# Substitutions in a minibinder against a RiboL-PSP-HEPN domain protein

The target was a RiboL-PSP-HEPN domain-containing protein from Pasteurellaceae.

Target sequence: MTNKTKSYKGVIKTYDELPDEIKKFFRYAPNLIKAYPFEVVIAYLFIKIEEAQNRALYGGIIKLHKADTGVTKNIIEYEHLTREGFKNLYRNIFGKALPNHIVKKLEFAEKVRDKTIHGKDVSDSDLRKAICNCFSYAESMNTEIDKIAKFKPFGSMQGFKGRATPTMTTKTTQWLLKGFGFSVRR

Starting minibinder: MTDKEMEEVIAKLFRAALRNIRAVAKNPGLTKEELDELVKSLEKELKDIIDEYVSEENPEFKKEAKDFAERLVNQFKYLVNN

Backbone model:
């Protein structure tokens, strides 16, 4: 019925060219790409991207603002991020907006993901492009954040080896995170 | 447990979530109460998959599978409410 079996090889090549830390972060991707519909792959990648986005916010708060680690972890864990919500929190935490070229890499993939979630038809070409854009986004995010704050959210988070020594109280951390735009509850 | 076996669990979780999301998309007349029941049903289905295919002897894999399932349910809740 369909001639889609060969379309995944270019996607696998793109994965294989990723830095090892990103390949480990997305470790289930190559076999999912080979054996399952691309919609499953996209769902997997966006779960991992959401994880990395939370790590980016957490790491930025800890490394740049020295906030209390326990309070920060709890607040981020319960935050429901939208695309615009993540961009706004990033700007507030890191002191500058995400570069537009990084934002644009994810925008196409998000539109494709939204269509697959609502059960709409998406071409194999668009599905492959979305997957590759997720990989490129991960590379670009790591490069940008490593430059600013010396950690890589798509990877081992090596900048957080050892014990954290926060200088900020729990109450001050809550006020800070409210100021960044997080939902802080009693 | 191997990474390949975990990939199969991940695929089962995601297929269940996508099937449920698409069922909601194809039934626009569902009430809020019916949507809440679908969320609860999805939660149970994902838990049952994890309990069946990931033994307690694999705590790291079980934690990872539970994390995936939790995030999938949260995505489903978001879609149901929007």
């Amino acid at each position: 019925m369909t001639n889609k079996t060969k379309s995944y090889k270019g996607v696998i090549k793109t994965y294989d060219e990723l830095p090892d830390e990103i390949k480990k972060f997305f470790r289930y991707a190559p076999n999912l790409i080979k054996a399952y519909p691309f919609e499953v792959v996209i769902a997997y990648l966006f779960i991992k991207i959401e994880e990395a986005q939370n790590r980016a916010l957490y790491g930025g708060i800890i490394k740049l603002h020295k906030a209390d680690t326990g309070v920060t972890k709890n607040i981020i864990e319960y935050e429901h991020l939208t695309r615009e919500g993540f961009k706004n929190l990033y700007r507030n935490i890191f002191g500058k907006a995400l570069p537009n070229h990084i934002v644009k890499k994810l925008e196409f993939a998000e539109k494709v993901r939204d269509k697959t979630i609502h059960g709409k038809d998406v071409s194999d070409s668009d599905l492959r492009k979305a997957i590759c854009n997720c990989f490129s986004y991960a590379e670009s995010m790591n490069t940008e954040i490593d430059k600013i704050a010396k950690f890589k959210p798509f990877g081992s988070m090596q900048g957080f080896k050892g014990r954290a020594t926060p200088t900020m109280t729990t109450k001050t951390t809550q006020w800070l995170l409210k100021g960044f735009g997080f939902s802080v509850r009693r | 447990m191997t990474d390949k076996e975990m990939e199969e669990v991940i695929a089962k979780l995601f297929r269940a979530a996508l099937r449920n999301i698409r069922a909601v998309a194809k039934n626009p007349g569902l009430t809020k109460e019916e949507l809440d029941e679908l969320v609860k049903s999805l939660e149970k289905e994902l838990k049952d998959i994890i309990d069946e295919y990931v033994s307690e002897e694999n705590p790291e894999f079980k934690k990872e599978a539970k994390d995936f399932a939790e995030r999938l349910v949260n995505q489903f809740k978001y879609l149901v409410n929007n």

All structures and binding effects described here were predicted by computation, not measured in a laboratory.

## Phe14Val

One would expect the Phe14Val variant to bind the target far more tightly than the starting design. On the binder's first helix, Phe14 had rested against target Val40, Ala43 and Tyr44. Valine kept the first two, while binder Ile10 reached target Tyr44, and binder Leu72 and Gln75 met target Ile47. Although binder Arg15 left target Tyr36, removing the bulky ring apparently let the helices settle better. This variant became the running best.

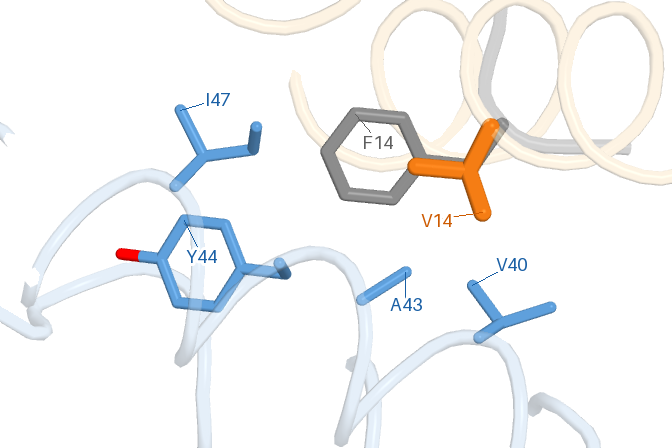
Phe14Val, with the old side chain gray, the new one orange, and target Val40, Ala43, Tyr44 and Ile47 blue. Each close-up shows one of several predicted models, with close polar atoms joined by dashes; only those that persist from model to model count as bonds in the text.

## Ile10Phe

Ile10Phe was predicted to reduce affinity sharply compared with the running best. Both side chains touched target Tyr28 and Tyr44, but binder Gln75 lost a hydrogen bond to target Glu50. The larger ring may have nudged the binder out of position, and Ile10 stayed.

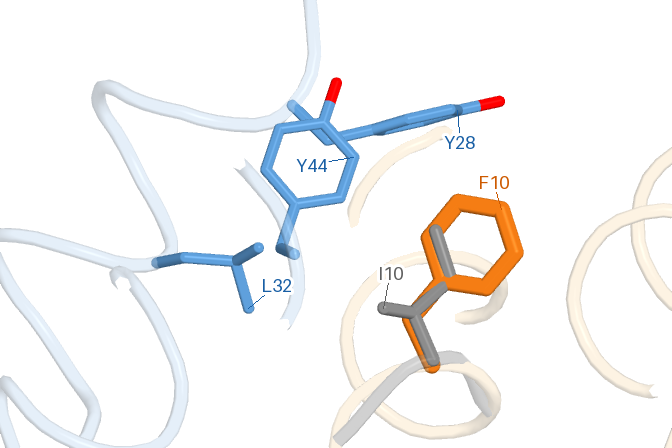
Ile10Phe beside target Tyr28, Leu32 and Tyr44.

## Arg71Glu

The Arg71Glu variant probably bound less strongly, according to the prediction. On the binder's third helix, arginine had lain against target Ile47 and Glu51. Glutamate kept only Ile47 and brought a negative charge near target Glu50, so repulsion was a likely cause. Arg71 was retained.

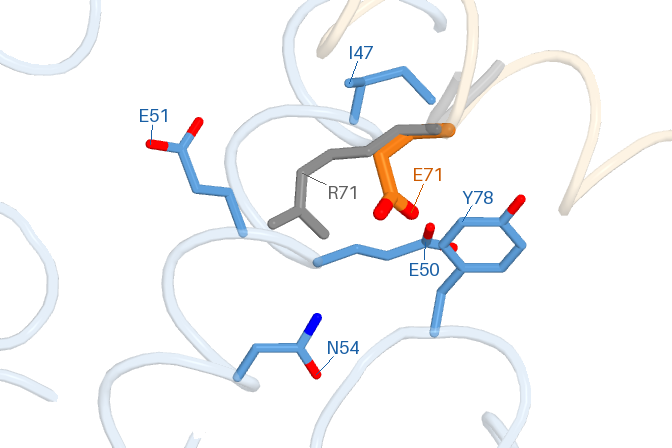
Arg71Glu near target Ile47, Glu50, Glu51 and Asn54.

## Val14Gly and Gln75His

With Val14Gly and Gln75His together, predicted recognition of the target was far poorer. Valine had covered target Val40 and Ala43, while glutamine had touched target Ile47 and hydrogen-bonded to Glu50. The variant could not be placed reliably on the target, leaving its contacts unknown. Glycine removes a side chain and tends to destabilize helices, but either substitution could have been responsible. Neither was kept.

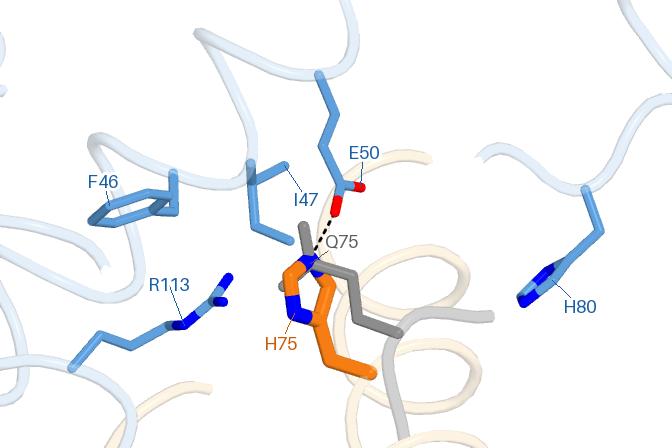
Gln75His with target Phe46, Ile47, Glu50, His80 and Arg113.

## Met6Leu and Glu7Ile

The Met6Leu and Glu7Ile variant was modelled as a weaker binder than the running best. Leucine, like methionine, met target Tyr28. Isoleucine added a contact with target Leu32 but gave up glutamate's hydrogen bond to target Asn31. Along the same helix, binder Asp3, Val14 and Arg22 lost touch with target Tyr28, Ala43 and Gly119, respectively, suggesting a shift of the helix. The pair was dropped.

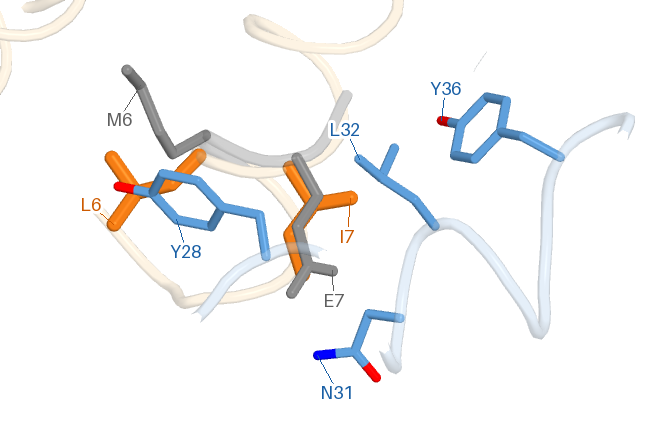
Met6Leu and Glu7Ile beside target Tyr28, Asn31, Leu32 and Tyr36.

## Arg15Lys and Ile21His

One would expect the variant combining Arg15Lys and Ile21His to bind much more tightly than the running best. Arginine had touched target Pro37, whereas lysine lay against target Tyr36 and Val40, and binder Leu18 also reached Val40. Histidine kept isoleucine's contact with target Ile117. Lysine's slimmer chain may have fitted the nonpolar surface better, though neither substitution was tested alone. Both were carried forward.

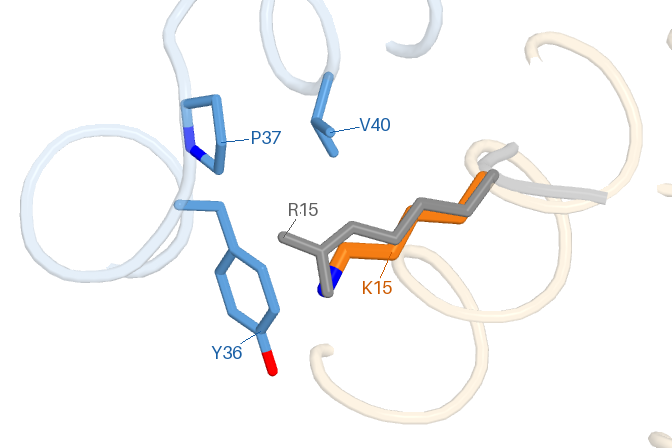
Arg15Lys with target Tyr36, Pro37 and Val40.

## Arg22Glu

Arg22Glu was predicted to leave affinity about unchanged. Arginine had formed a salt bridge with target Glu39, hydrogen-bonded to the backbone of target Thr116 and touched Gly119. Glutamate merely grazed target Ile117. The contacts did not explain why so large a loss mattered so little. The running best kept Arg22.

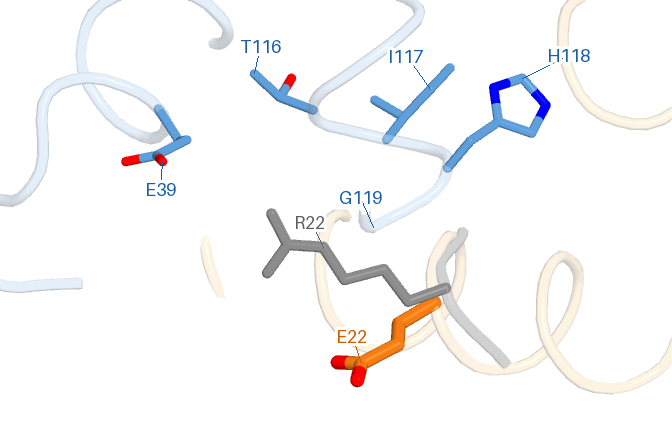
Arg22Glu near target Glu39 and Thr116 through Gly119.

## Glu7Ala

The Glu7Ala variant probably bound more strongly, by the computed comparison. Glutamate had touched target Tyr28 and hydrogen-bonded to Asn31, while alanine sat against target Leu32 instead. Target Arg27 gained a contact with binder Asp3 and lost its salt bridge to binder Glu64. A small, helix-favoring side chain seemed to be worth more here than the hydrogen bond, and Ala7 joined the running best.

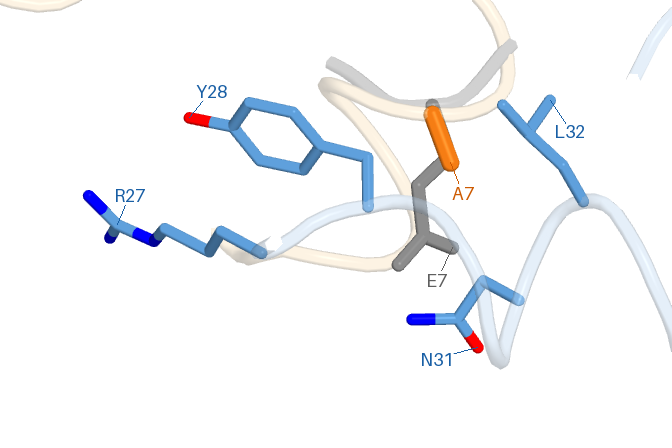
Glu7Ala beside target Arg27, Tyr28, Asn31 and Leu32.

## His21Tyr and Phe68Ala

In the His21Tyr and Phe68Ala variant, predicted recognition of the target was essentially intact. Tyrosine preserved the contact with target Ile117, and alanine kept target Ile47 but lost Tyr44. New contacts from binder Arg71 to target Glu50 and from binder Leu79 to target Ile117 may have compensated. Neither substitution was adopted.

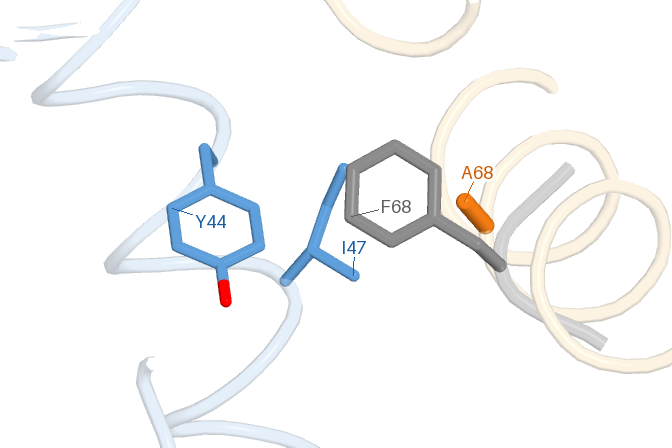
Phe68Ala with target Tyr44 and Ile47.

## Ala7Val and Leu72Phe

The Ala7Val and Leu72Phe variant was computed to be a weaker binder than the running best. Valine touched target Tyr28, Asn31 and Tyr36 as well as Leu32, and phenylalanine added target Ala43 to leucine's contact with Ile47. Binder Asp3, however, left target Arg27. Extra bulk at either position may have crowded the interface, and the pair was set aside.

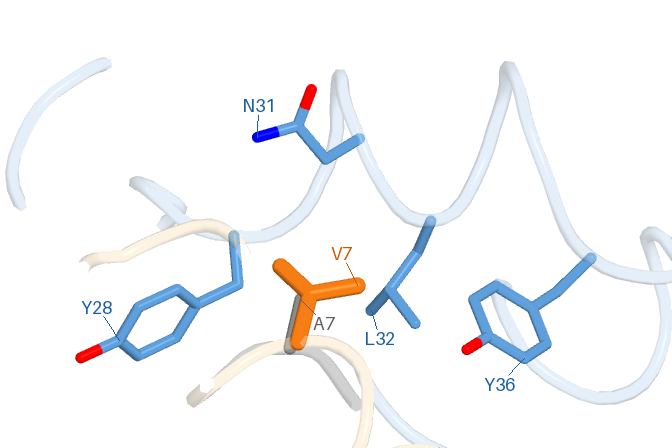
Ala7Val among target Tyr28, Asn31, Leu32 and Tyr36.

## Arg71Tyr

One would expect the Arg71Tyr variant to bind about as tightly as the running best. Tyrosine kept target Ile47 and Glu51, added Glu50 and hydrogen-bonded to Asn54. Elsewhere, binder Ile10 and Ala25 lost target Tyr28 and His118, respectively. Arg71 stayed, but its positive charge appeared dispensable, which supported repulsion as the earlier problem with glutamate.

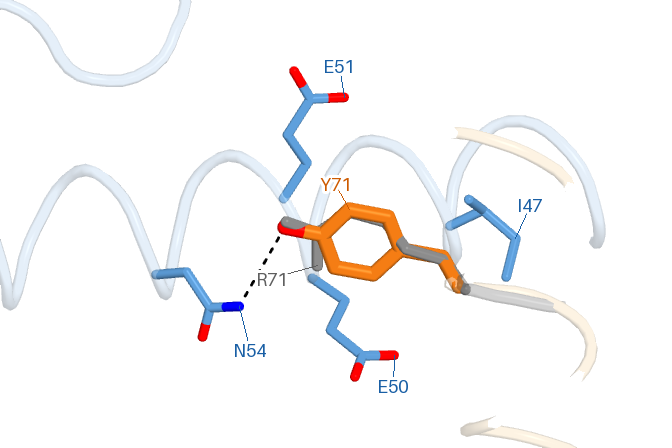
Arg71Tyr near target Ile47, Glu50, Glu51 and Asn54.

## Leu72Asp

Leu72Asp was predicted to roughly preserve affinity. Aspartate still touched target Ile47, although a charge is usually a poor partner for a nonpolar side chain. Adjustments along the first helix may have offset the cost: binder Ala7, Val14 and Leu18 gained target Tyr28, Tyr44 and Val40, respectively, while binder Asp3 lost target Arg27 and Tyr28. Leu72 remained.

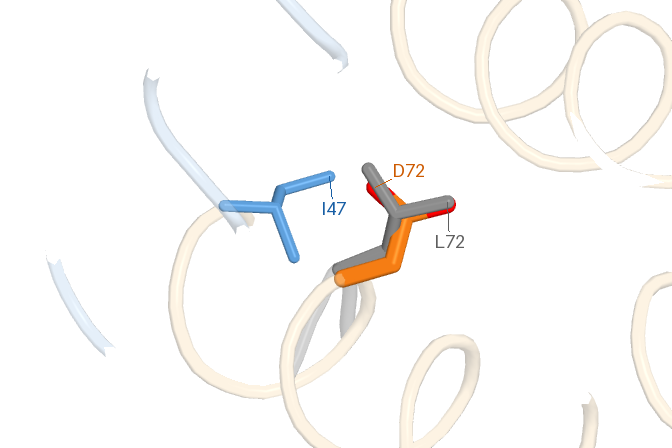
Leu72Asp beside target Ile47.

## Arg22Asn

The Arg22Asn variant probably bound about as strongly as the running best, as modelled. Asparagine lost arginine's bonds to target Glu39 and Thr116 and only brushed target Ile117, His118 and Gly119. As with glutamate, this suggested that those polar bonds contributed little overall. The substitution was not kept.

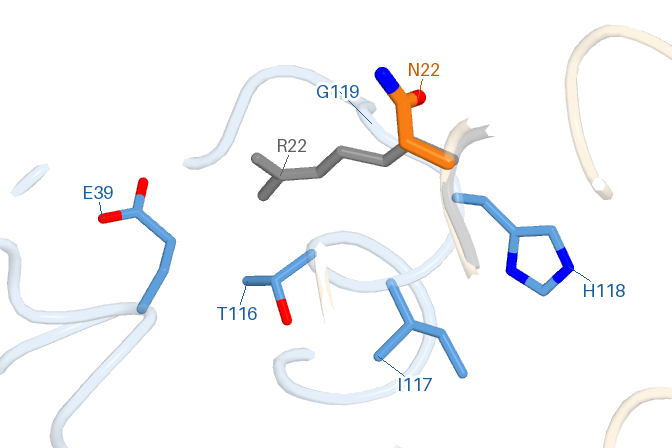
Arg22Asn near target Glu39 and Thr116 through Gly119.

## Lys15Leu and His21Met

With Lys15Leu and His21Met, computed recognition of the target was about the same. Leucine held target Val40 but lost Tyr36, methionine kept target Ile117, and binder Leu18 left target Glu39. Neither lysine's charge nor histidine's ring seemed essential in this pairing, though both residues stayed in the running best.

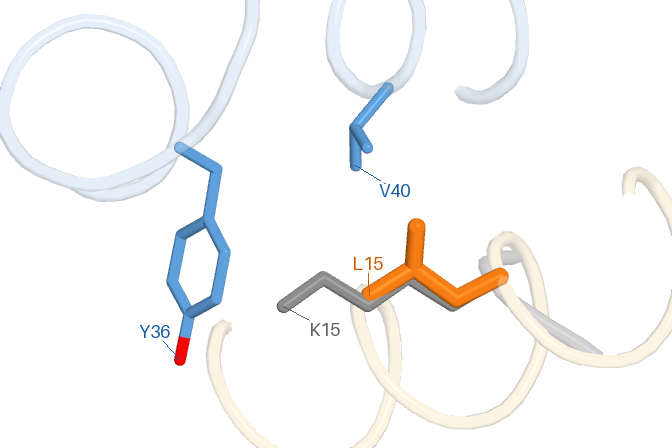
Lys15Leu with target Tyr36 and Val40.

## Ala25Leu

The Ala25Leu variant was little different from the running best in predicted binding. Near the end of the first helix, leucine added target Ile117 to alanine's contact with His118. Binder Leu18 and Arg22 lost target Ile117 and Gly119, respectively, so the exchange may simply have balanced out. Ala25 was retained.

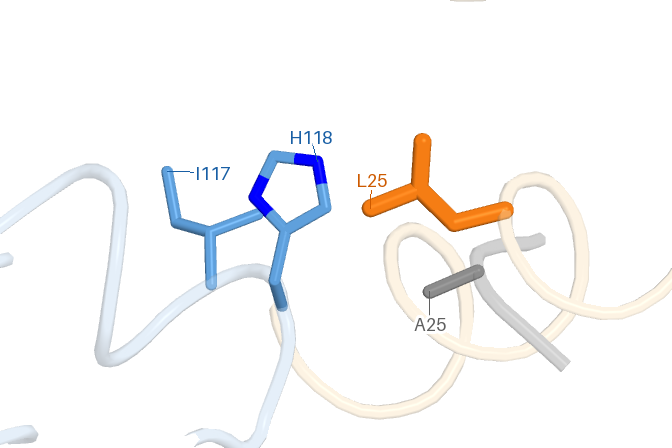
Ala25Leu beside target Ile117 and His118.

## Leu79Phe

One would expect the Leu79Phe variant to bind about as tightly as the running best. Leucine, late in the third helix, had scarcely reached target Ile117, whereas phenylalanine rested on both Ile117 and His118. Added contact at this edge apparently counted for little, and Leu79 stayed.

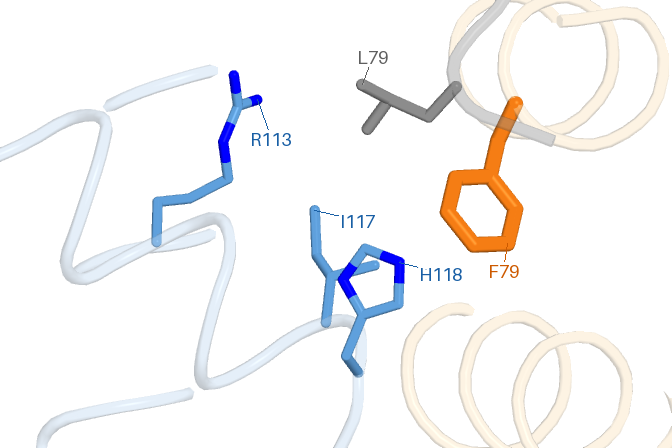
Leu79Phe near target Arg113, Ile117 and His118.

## What this target wants from a binder

The best design overall carried Glu7Ala, Phe14Val, Arg15Lys and Ile21His. It had a confidently modelled interface and was predicted to bind far better than the start.

Final sequence: MTDKEMAEVIAKLVKAALRNHRAVAKNPGLTKEELDELVKSLEKELKDIIDEYVSEENPEFKKEAKDFAERLVNQFKYLVNN

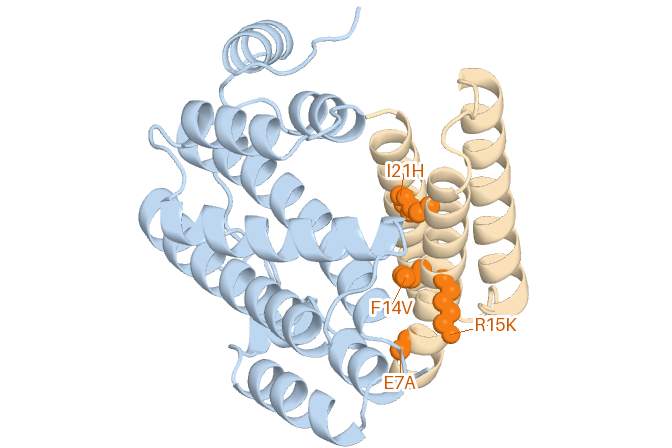
The final complex, with the target pale blue, the binder pale orange and the substituted side chains as orange spheres.

The binder's first helix carried much of the interface, with positions 7, 10, 14 and 15 facing the largely nonpolar surface of target Tyr28, Leu32, Tyr36, Val40, Ala43 and Tyr44. There the predictions favored modest size: alanine at 7, isoleucine over phenylalanine at 10, and valine over phenylalanine at 14. They also favored lysine at 15 paired with histidine at 21, though leucine with methionine served about equally well.

On the third helix, binder positions 68, 71, 72 and 75 gathered around target Ile47. Position 71 accepted arginine or tyrosine, but the predictions argued against a negative charge there, beside target Glu50. They also disfavored Val14Gly with Gln75His, and both pairs that placed a branched side chain at 7. Binder positions 22, 25 and 79, near target Ile117 and His118, tolerated the substitutions tried without a clear gain. Overall, the predictions favored a close, uncrowded fit along the first helix over extra bulk at the edge.